# Nanobody substitutions against MutS

The target is the DNA mismatch repair protein MutS from a Planctomycetota bacterium, possibly a single domain of it.

Target sequence: MLKVDLHDVARDGAAIERALREAFEEAERLRVKCLQIVHGKGTGQLKRRVDRFLKEPQVKAVTRNIDHDSRNWGRLFIYFRWPERNRA

Starting nanobody, numbered sequentially along the chain: EVQLVESGGGLVQPGGSLRLSCAASGSISSSAVMAWYRQAPGKGRELVAGISGSGVTYYADSVKGRFTISRDNAKNTLYLQMNSLRPEDTAVYYCAFTTGGFGASLEDYYWGQGTLVTVSS

The two are predicted to dock like this:
Amino acid sequence: MLKVDLHDVARDGAAIERALREAFEEAERLRVKCLQIVHGKGTGQLKRRVDRFLKEPQVKAVTRNIDHDSRNWGRLFIYFRWPERNRA
Amino acid sequence: EVQLVESGGGLVQPGGSLRLSCAASGSISSSAVMAWYRQAPGKGRELVAGISGSGVTYYADSVKGRFTISRDNAKNTLYLQMNSLRPEDTAVYYCAFTTGGFGASLEDYYWGQGTLVTVSS
Repeated sequence: MLKVDLHDVARDGAAIERALREAFEEAERLRVKCLQIVHGKGTGQLKRRVDRFLKEPQVKAVTRNIDHDSRNWGRLFIYFRWPERNRA
Repeated sequence: EVQLVESGGGLVQPGGSLRLSCAASGSISSSAVMAWYRQAPGKGRELVAGISGSGVTYYADSVKGRFTISRDNAKNTLYLQMNSLRPEDTAVYYCAFTTGGFGASLEDYYWGQGTLVTVSS
């Protein structure tokens, strides 16, 4: 399982975007089933950035399901559907 | 040059815990991926857990929920906390780093010498 904890990188928006993009690239490279994103509970700033990232077309295209952890709203899980070889 | 030195391996009973450490003697890029690999007798090296400079972590399914990777940048040290150990976890554990991402070719990693973990009654 792949995980990105944005609490460790939350100094500025560019660093957050880079971490999310890197996590997505690694998820694709490894073809993982699930990516956990930890954004914390603070002001909701990180969660809003994560929500915006999840709406990007390239992310939506391979997202099967998003589990918003009801017991800990400071994190979520993206479950992927990766295209098969020769998908086009 | 950077040197990686692992420690913390040993003999432990099933269900036990060990904490592996990997001290780097030099500057490792803040963007580098650091990882623990293991090699059981007669097998190839397999990625156990990894952590990137951006805080992305990876766990193999066989260790998820039992192992925790962490990185202390101030001490330039990588850790692997191994709980609920099983005989199947017996292997030489290697610390490694690369700038090429978790799935990089093994040739692109800079390797430590390894530390043996034996889980046996």

All structures and binding effects described here are computed predictions rather than measurements.

## Gly55 to Tyr and Val56 to Ile

The starting nanobody has no reliably modelled placement, so these CDR2 residues have no assignable contacts. What does enlarging both do?

The mutant is predicted to bind better and becomes the template for further substitutions. Tyr55 pairs backbones with target Asp5, rests against Val9 and Ala19, and hydrogen-bonds to Glu22. Ile56 meets target Leu2, Val4, Glu22 and Ala23. Together they probably anchor CDR2 between a strand and a helix.

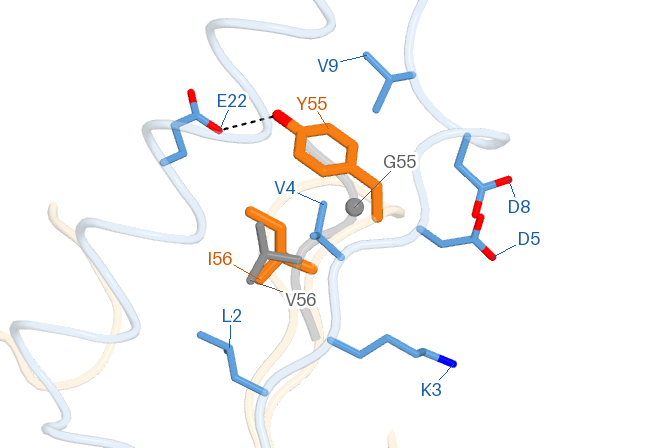
Gly55 to Tyr and Val56 to Ile near target Val4, Asp5, Val9 and Glu22, with old side chains gray, new ones orange and target residues blue. Throughout, dashed lines are the polar contacts of just the one model drawn; a bond that most other predictions lack is treated as absent in the text.

## Tyr58 to Phe and Gly101 to Glu

Tyr58 in CDR2 lies against target Leu2, Leu30 and Val32, while Gly101 in CDR3 grazes Glu26 and Arg29. What follows from removing a hydroxyl and adding an acid?

Predicted binding is far weaker, with no dependable placement. Glu101 may be repelled by target Glu26, though the lost hydroxyl could also matter.

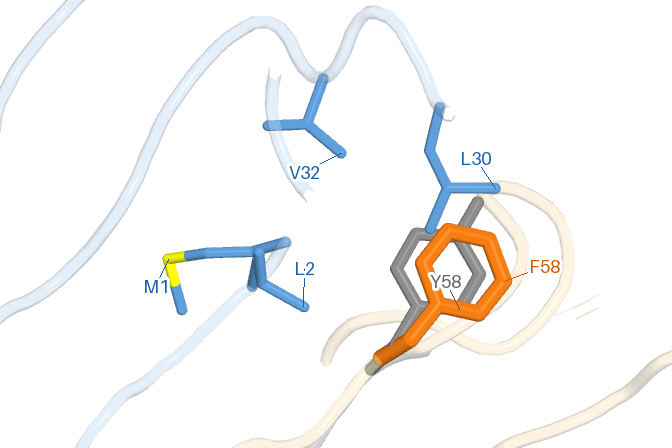
Tyr58 to Phe beside target Leu2, Leu30 and Val32.

## Thr57 to Ala and Tyr58 to Trp

Thr57 in CDR2 forms a backbone hydrogen bond with target Lys3, next to Tyr58's hydrophobic contacts. How does shrinking one and enlarging the other fare?

This mutant is predicted to bind far worse and cannot be placed reliably. Tryptophan may crowd the patch, or alanine may support an extended backbone less well.

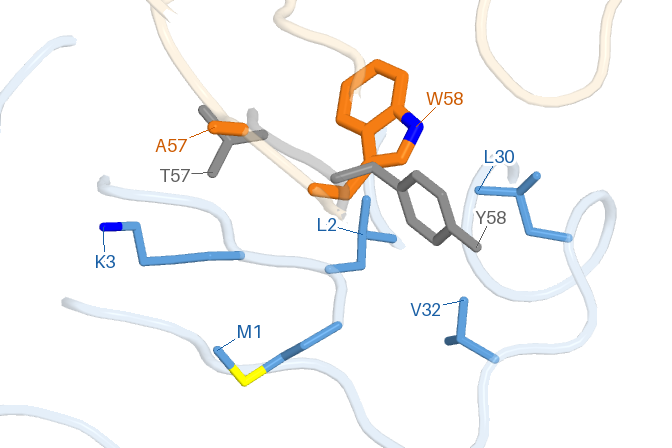
Thr57 to Ala and Tyr58 to Trp, overlaid on the template's pose, near target Leu2, Lys3, Leu30 and Val32.

## Thr57 to Ser

What happens when Thr57, bonded to target Lys3, loses only its methyl group?

Predicted binding is essentially unchanged, and the template keeps threonine. Ser57 makes the same backbone bond, so the methyl appears dispensable.

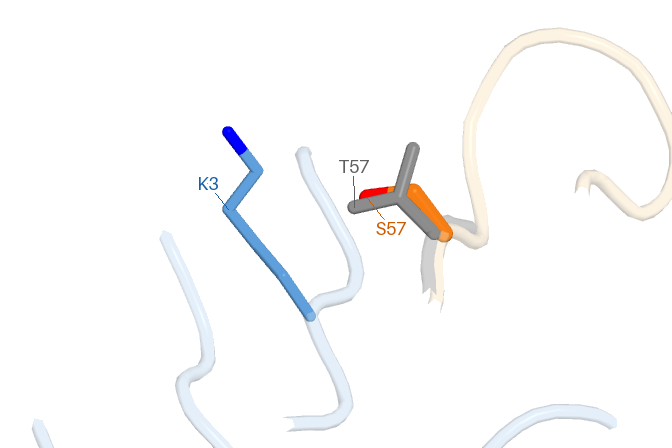
Thr57 to Ser beside target Lys3.

## Gly103 to Arg and Ala104 to Tyr

Both CDR3 residues brush target Arg29, and Gly103 also skims Leu30. What do large side chains do here?

Predicted binding is much weaker, and the pose becomes uncertain. Arg103 may repel target Arg29, or the loop may need glycine's flexibility, but Tyr104 could also be responsible.

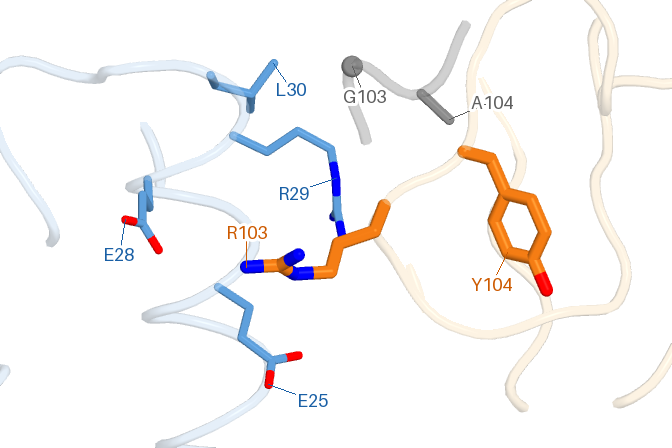
Gly103 to Arg and Ala104 to Tyr, overlaid on the template's pose, near target Arg29 and Leu30.

## Thr57 to Gln and Phe102 to Tyr

Thr57 bonds to target Lys3. Phe102 in CDR3 contacts target Leu2, Glu26 and Leu30, with a backbone hydrogen bond to Glu26. What comes of lengthening both?

The pair is predicted to bind far worse, leaving no trustworthy pose. A hydroxyl at 102 may sit poorly among the target's leucines, although glutamine's effect cannot be separated out.

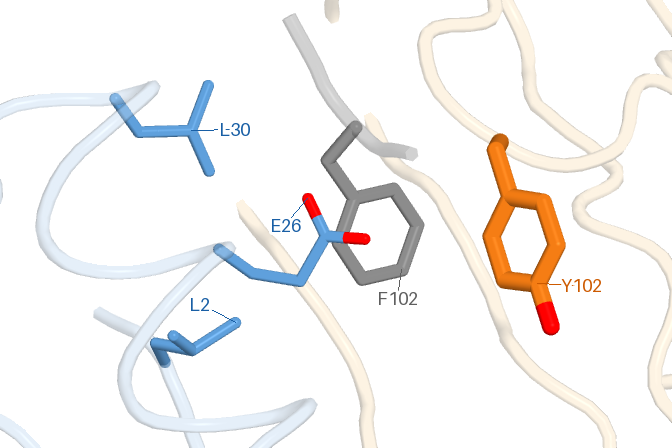
Phe102 to Tyr, overlaid on the template's pose, near target Leu2, Glu26 and Leu30.

## Gly101 to Asp

Gly101 lies just within reach of target Glu26 and Arg29. What does an acid do on its own?

Predicted binding is far weaker, again without a reliable placement. Repulsion from target Glu26 or strain from replacing glycine could explain both this and the Glu101 mutant.

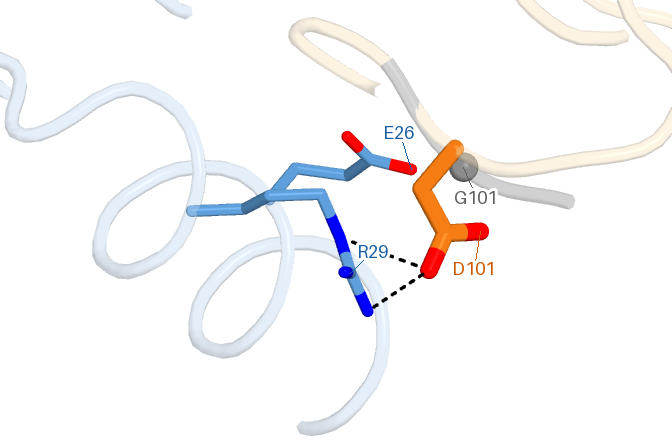
Gly101 to Asp near target Glu26 and Arg29.

## Phe102 to Leu and Ala104 to Gln

Phe102 touches target Leu2, Glu26 and Leu30, while Ala104 grazes Arg29. How do leucine and glutamine compare?

The mutant is predicted to bind better and becomes the template. Leu102 gives up target Leu2 but keeps Leu30 and Glu26, including the backbone bond. Gln104 still only brushes target Arg29. Leucine may fit the helix more comfortably, but the contacts do not explain the gain.

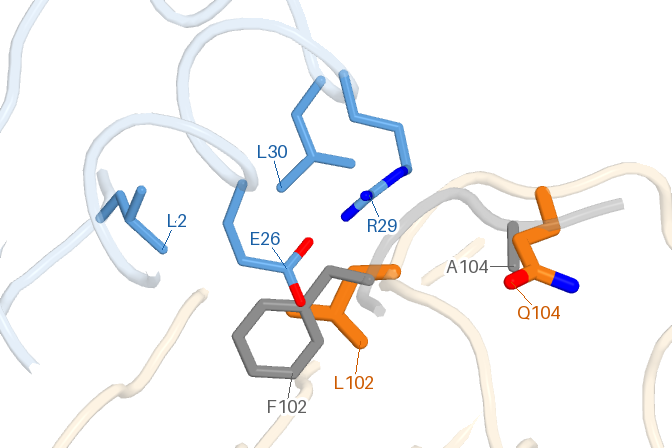
Phe102 to Leu and Ala104 to Gln near target Leu2, Glu26, Arg29 and Leu30.

## Ile56 to Val and Leu102 to Phe

Ile56 contacts target Leu2, Val4, Glu22 and Ala23, and Leu102 meets Glu26 and Leu30. What does restoring both original residues do?

Predicted binding is much weaker. Val56 keeps the same partners and Phe102 regains target Leu2. However, Tyr55 loses target Asp5, Val9 and Ala19 and moves against Asp8, while binder Ser54 takes up Ala19 and Glu22. Isoleucine's extra carbon may help seat CDR2, though both substitutions could contribute.

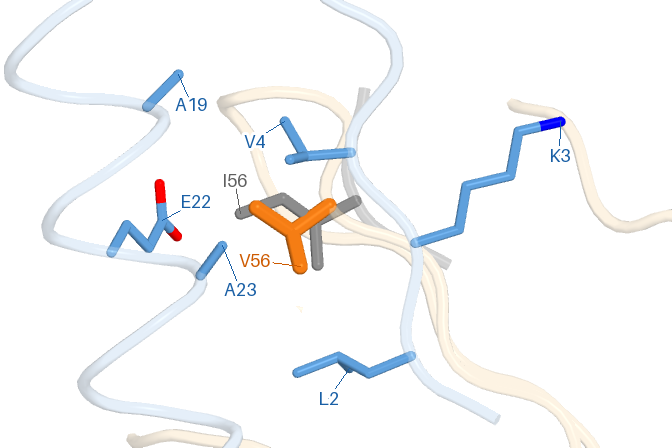
Ile56 to Val among target Leu2, Val4, Glu22 and Ala23.

## Ser54 to Arg and Ile56 to Tyr

Ser54 in CDR2 skims target Asp8, and Ile56 sits between the target's strand and helix. What is the effect of a positive charge and a ring?

This mutant is predicted to bind far worse. Arg54 forms no salt bridge with target Asp8. Tyr56 keeps target Leu2 and Val4 and hydrogen-bonds to Glu26, but loses Glu22 and Ala23. Binder Tyr58 gains target Met1, while Leu102 stops nestling against Glu26. The ring may be too bulky.

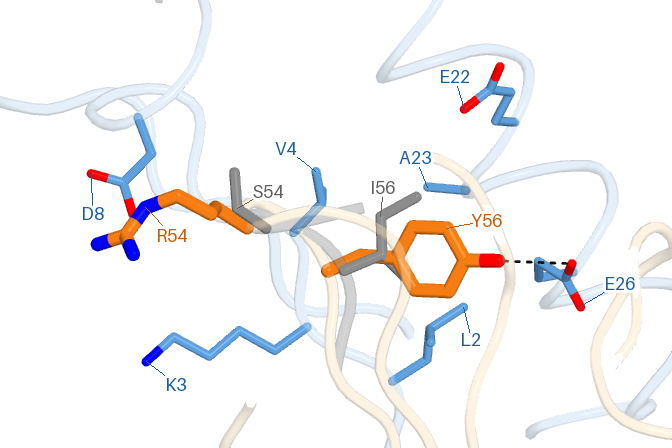
Ser54 to Arg and Ile56 to Tyr near target Val4, Asp8, Glu22, Ala23 and Glu26.

## Ser52 to Lys

Ser52 in CDR2 makes only glancing contact with target Glu22 and Glu26. What does a long, positive side chain change?

Predicted binding is stronger, and this mutant becomes the template. Lys52 lies along target Glu26 and forms a salt bridge with it, although Ile56 loses Leu2. Lysine probably supplies the reach and charge that this acidic helix face favors.

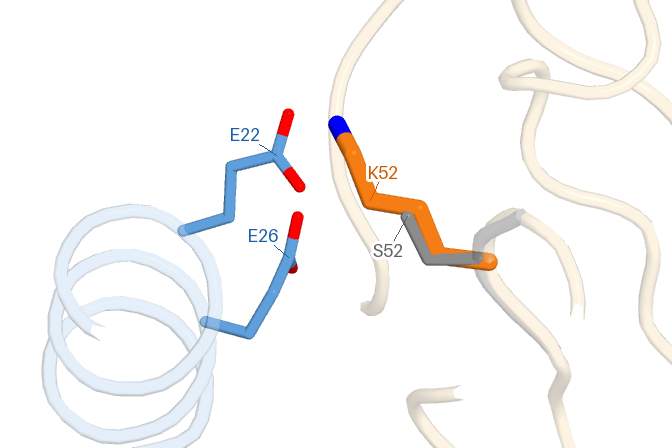
Ser52 to Lys near target Glu22 and Glu26.

## Tyr58 to Val and Gly101 to Asn

Tyr58 covers target Leu2, Leu30 and Val32, while Gly101 grazes Glu26 and Arg29. How do a smaller hydrophobe and a neutral amide fare?

The mutant is predicted to bind much worse. Val58 loses target Val32, while Asn101 presses against Glu26 and Arg29 and Ile56 regains Leu2. Reduced hydrophobic coverage or the loss of glycine may outweigh these additions.

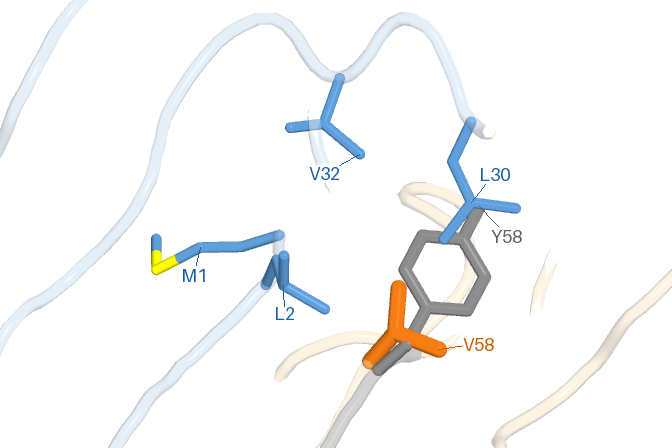
Tyr58 to Val beside target Leu2, Leu30 and Val32.

## Ile56 to Tyr and Tyr59 to Ile

Ile56 now touches target Val4, Glu22 and Ala23, and Tyr59 in CDR2 pairs backbones with Met1. What does exchanging their side chains do?

Predicted binding is far weaker. Ile59 keeps the backbone bond, while Tyr56 gains target Leu2 and Glu26 but loses Ala23. Binder Lys52 switches its salt bridge from Glu26 to Glu22, and framework Lys64 loses Met1. New hydrogen bonds link binder Asp61 to Met1 and Leu102 to Arg29. Both Tyr56 mutants suggest that the ring disturbs its neighbors, though neither isolates it.

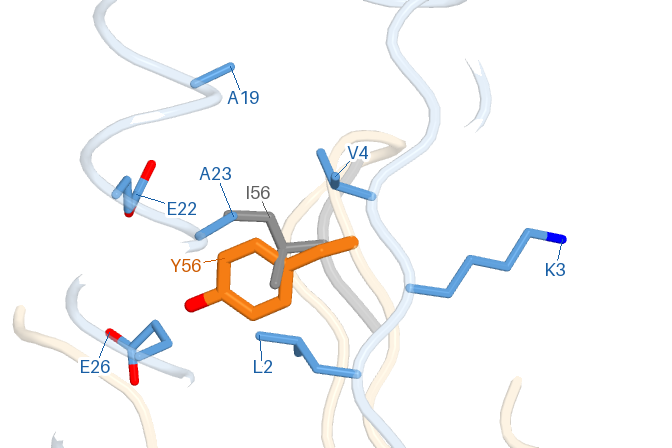
Ile56 to Tyr among target Leu2, Val4, Glu22, Ala23 and Glu26.

## Tyr58 to Gly

What happens without the side chain that spans target Leu2, Leu30 and Val32?

This mutant is predicted to bind far worse. Gly58 merely brushes target Met1 and Leu2, although Ile56 regains Leu2. The hydrophobic patch is probably left exposed, and glycine may also loosen the binder's strand.

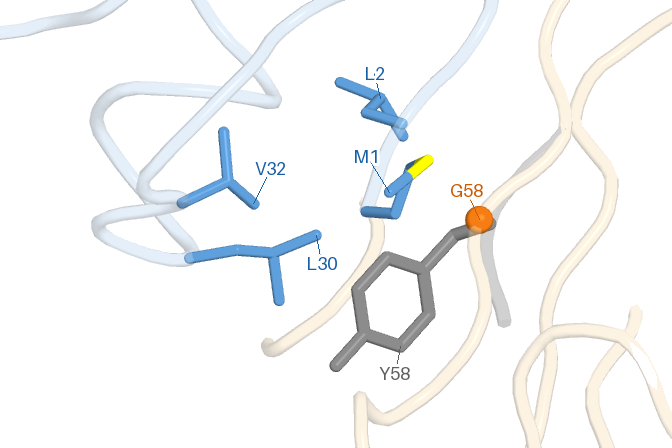
Tyr58 to Gly beside target Met1, Leu2, Leu30 and Val32.

## Ser54 to Asn

Ser54 hardly reaches target Asp8. What does an amide do there?

Predicted binding stays about the same, so serine remains. Asn54 also just grazes target Asp8, and Lys52 lies less closely along Glu26 but keeps its salt bridge. Position 54 seems peripheral.

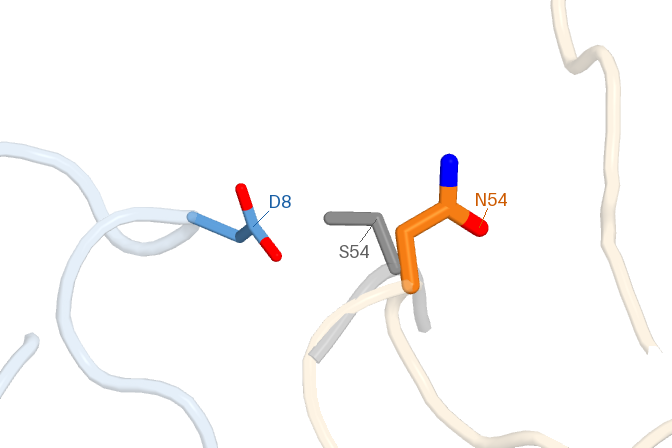
Ser54 to Asn near target Asp8.

## Tyr58 to Leu

How does leucine compare with tyrosine against target Leu2, Leu30 and Val32?

Predicted binding is weaker, so tyrosine stays. Leu58 reaches only target Leu2, and binder Leu102 also loses Leu30. Hydrophobicity alone seems insufficient without the ring's length and breadth.

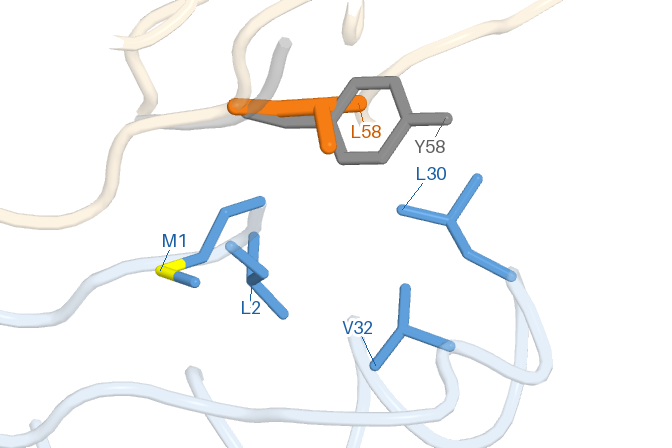
Tyr58 to Leu beside target Leu2, Leu30 and Val32.

## The resulting design and the target's preferences

The best design carries Ser52 to Lys, Gly55 to Tyr, Val56 to Ile, Phe102 to Leu and Ala104 to Gln. It is predicted to bind far better than the starting nanobody, with moderate confidence in the modelled interface.

Final sequence: EVQLVESGGGLVQPGGSLRLSCAASGSISSSAVMAWYRQAPGKGRELVAGIKGSYITYYADSVKGRFTISRDNAKNTLYLQMNSLRPEDTAVYYCAFTTGGLGQSLEDYYWGQGTLVTVSS

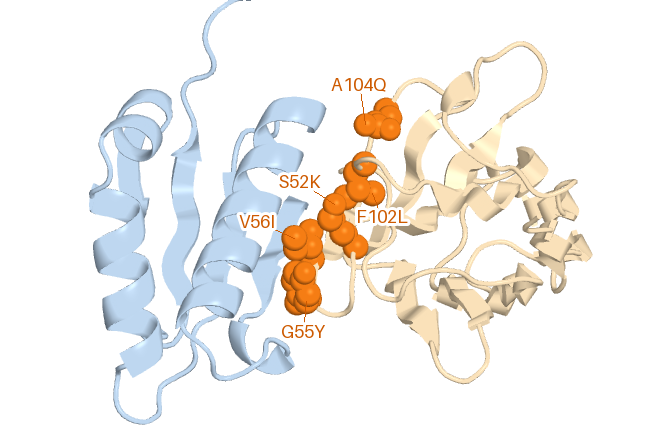
The final complex, with the target pale blue, the binder pale orange and side chains that differ from the start as orange spheres.

The predictions favor a CDR2 that runs along the target's first strand, with binder positions 55, 57 and 59 pairing backbones with Asp5, Lys3 and Met1. Threonine or serine serves at 57. Tyr55 and Ile56 together fill the space between strand and helix, Tyr58 covers the target's Leu2, Leu30 and Val32, and Lys52 supplies a positive partner for its Glu26. In CDR3, Leu102 against target Glu26 and Leu30 is favored in combination with Gln104.

The clearest things to avoid are a small or aliphatic residue at binder position 58 and an acid at 101. Paired substitutions also caution, less directly, against tyrosine at 56 and bulky residues at both 103 and 104.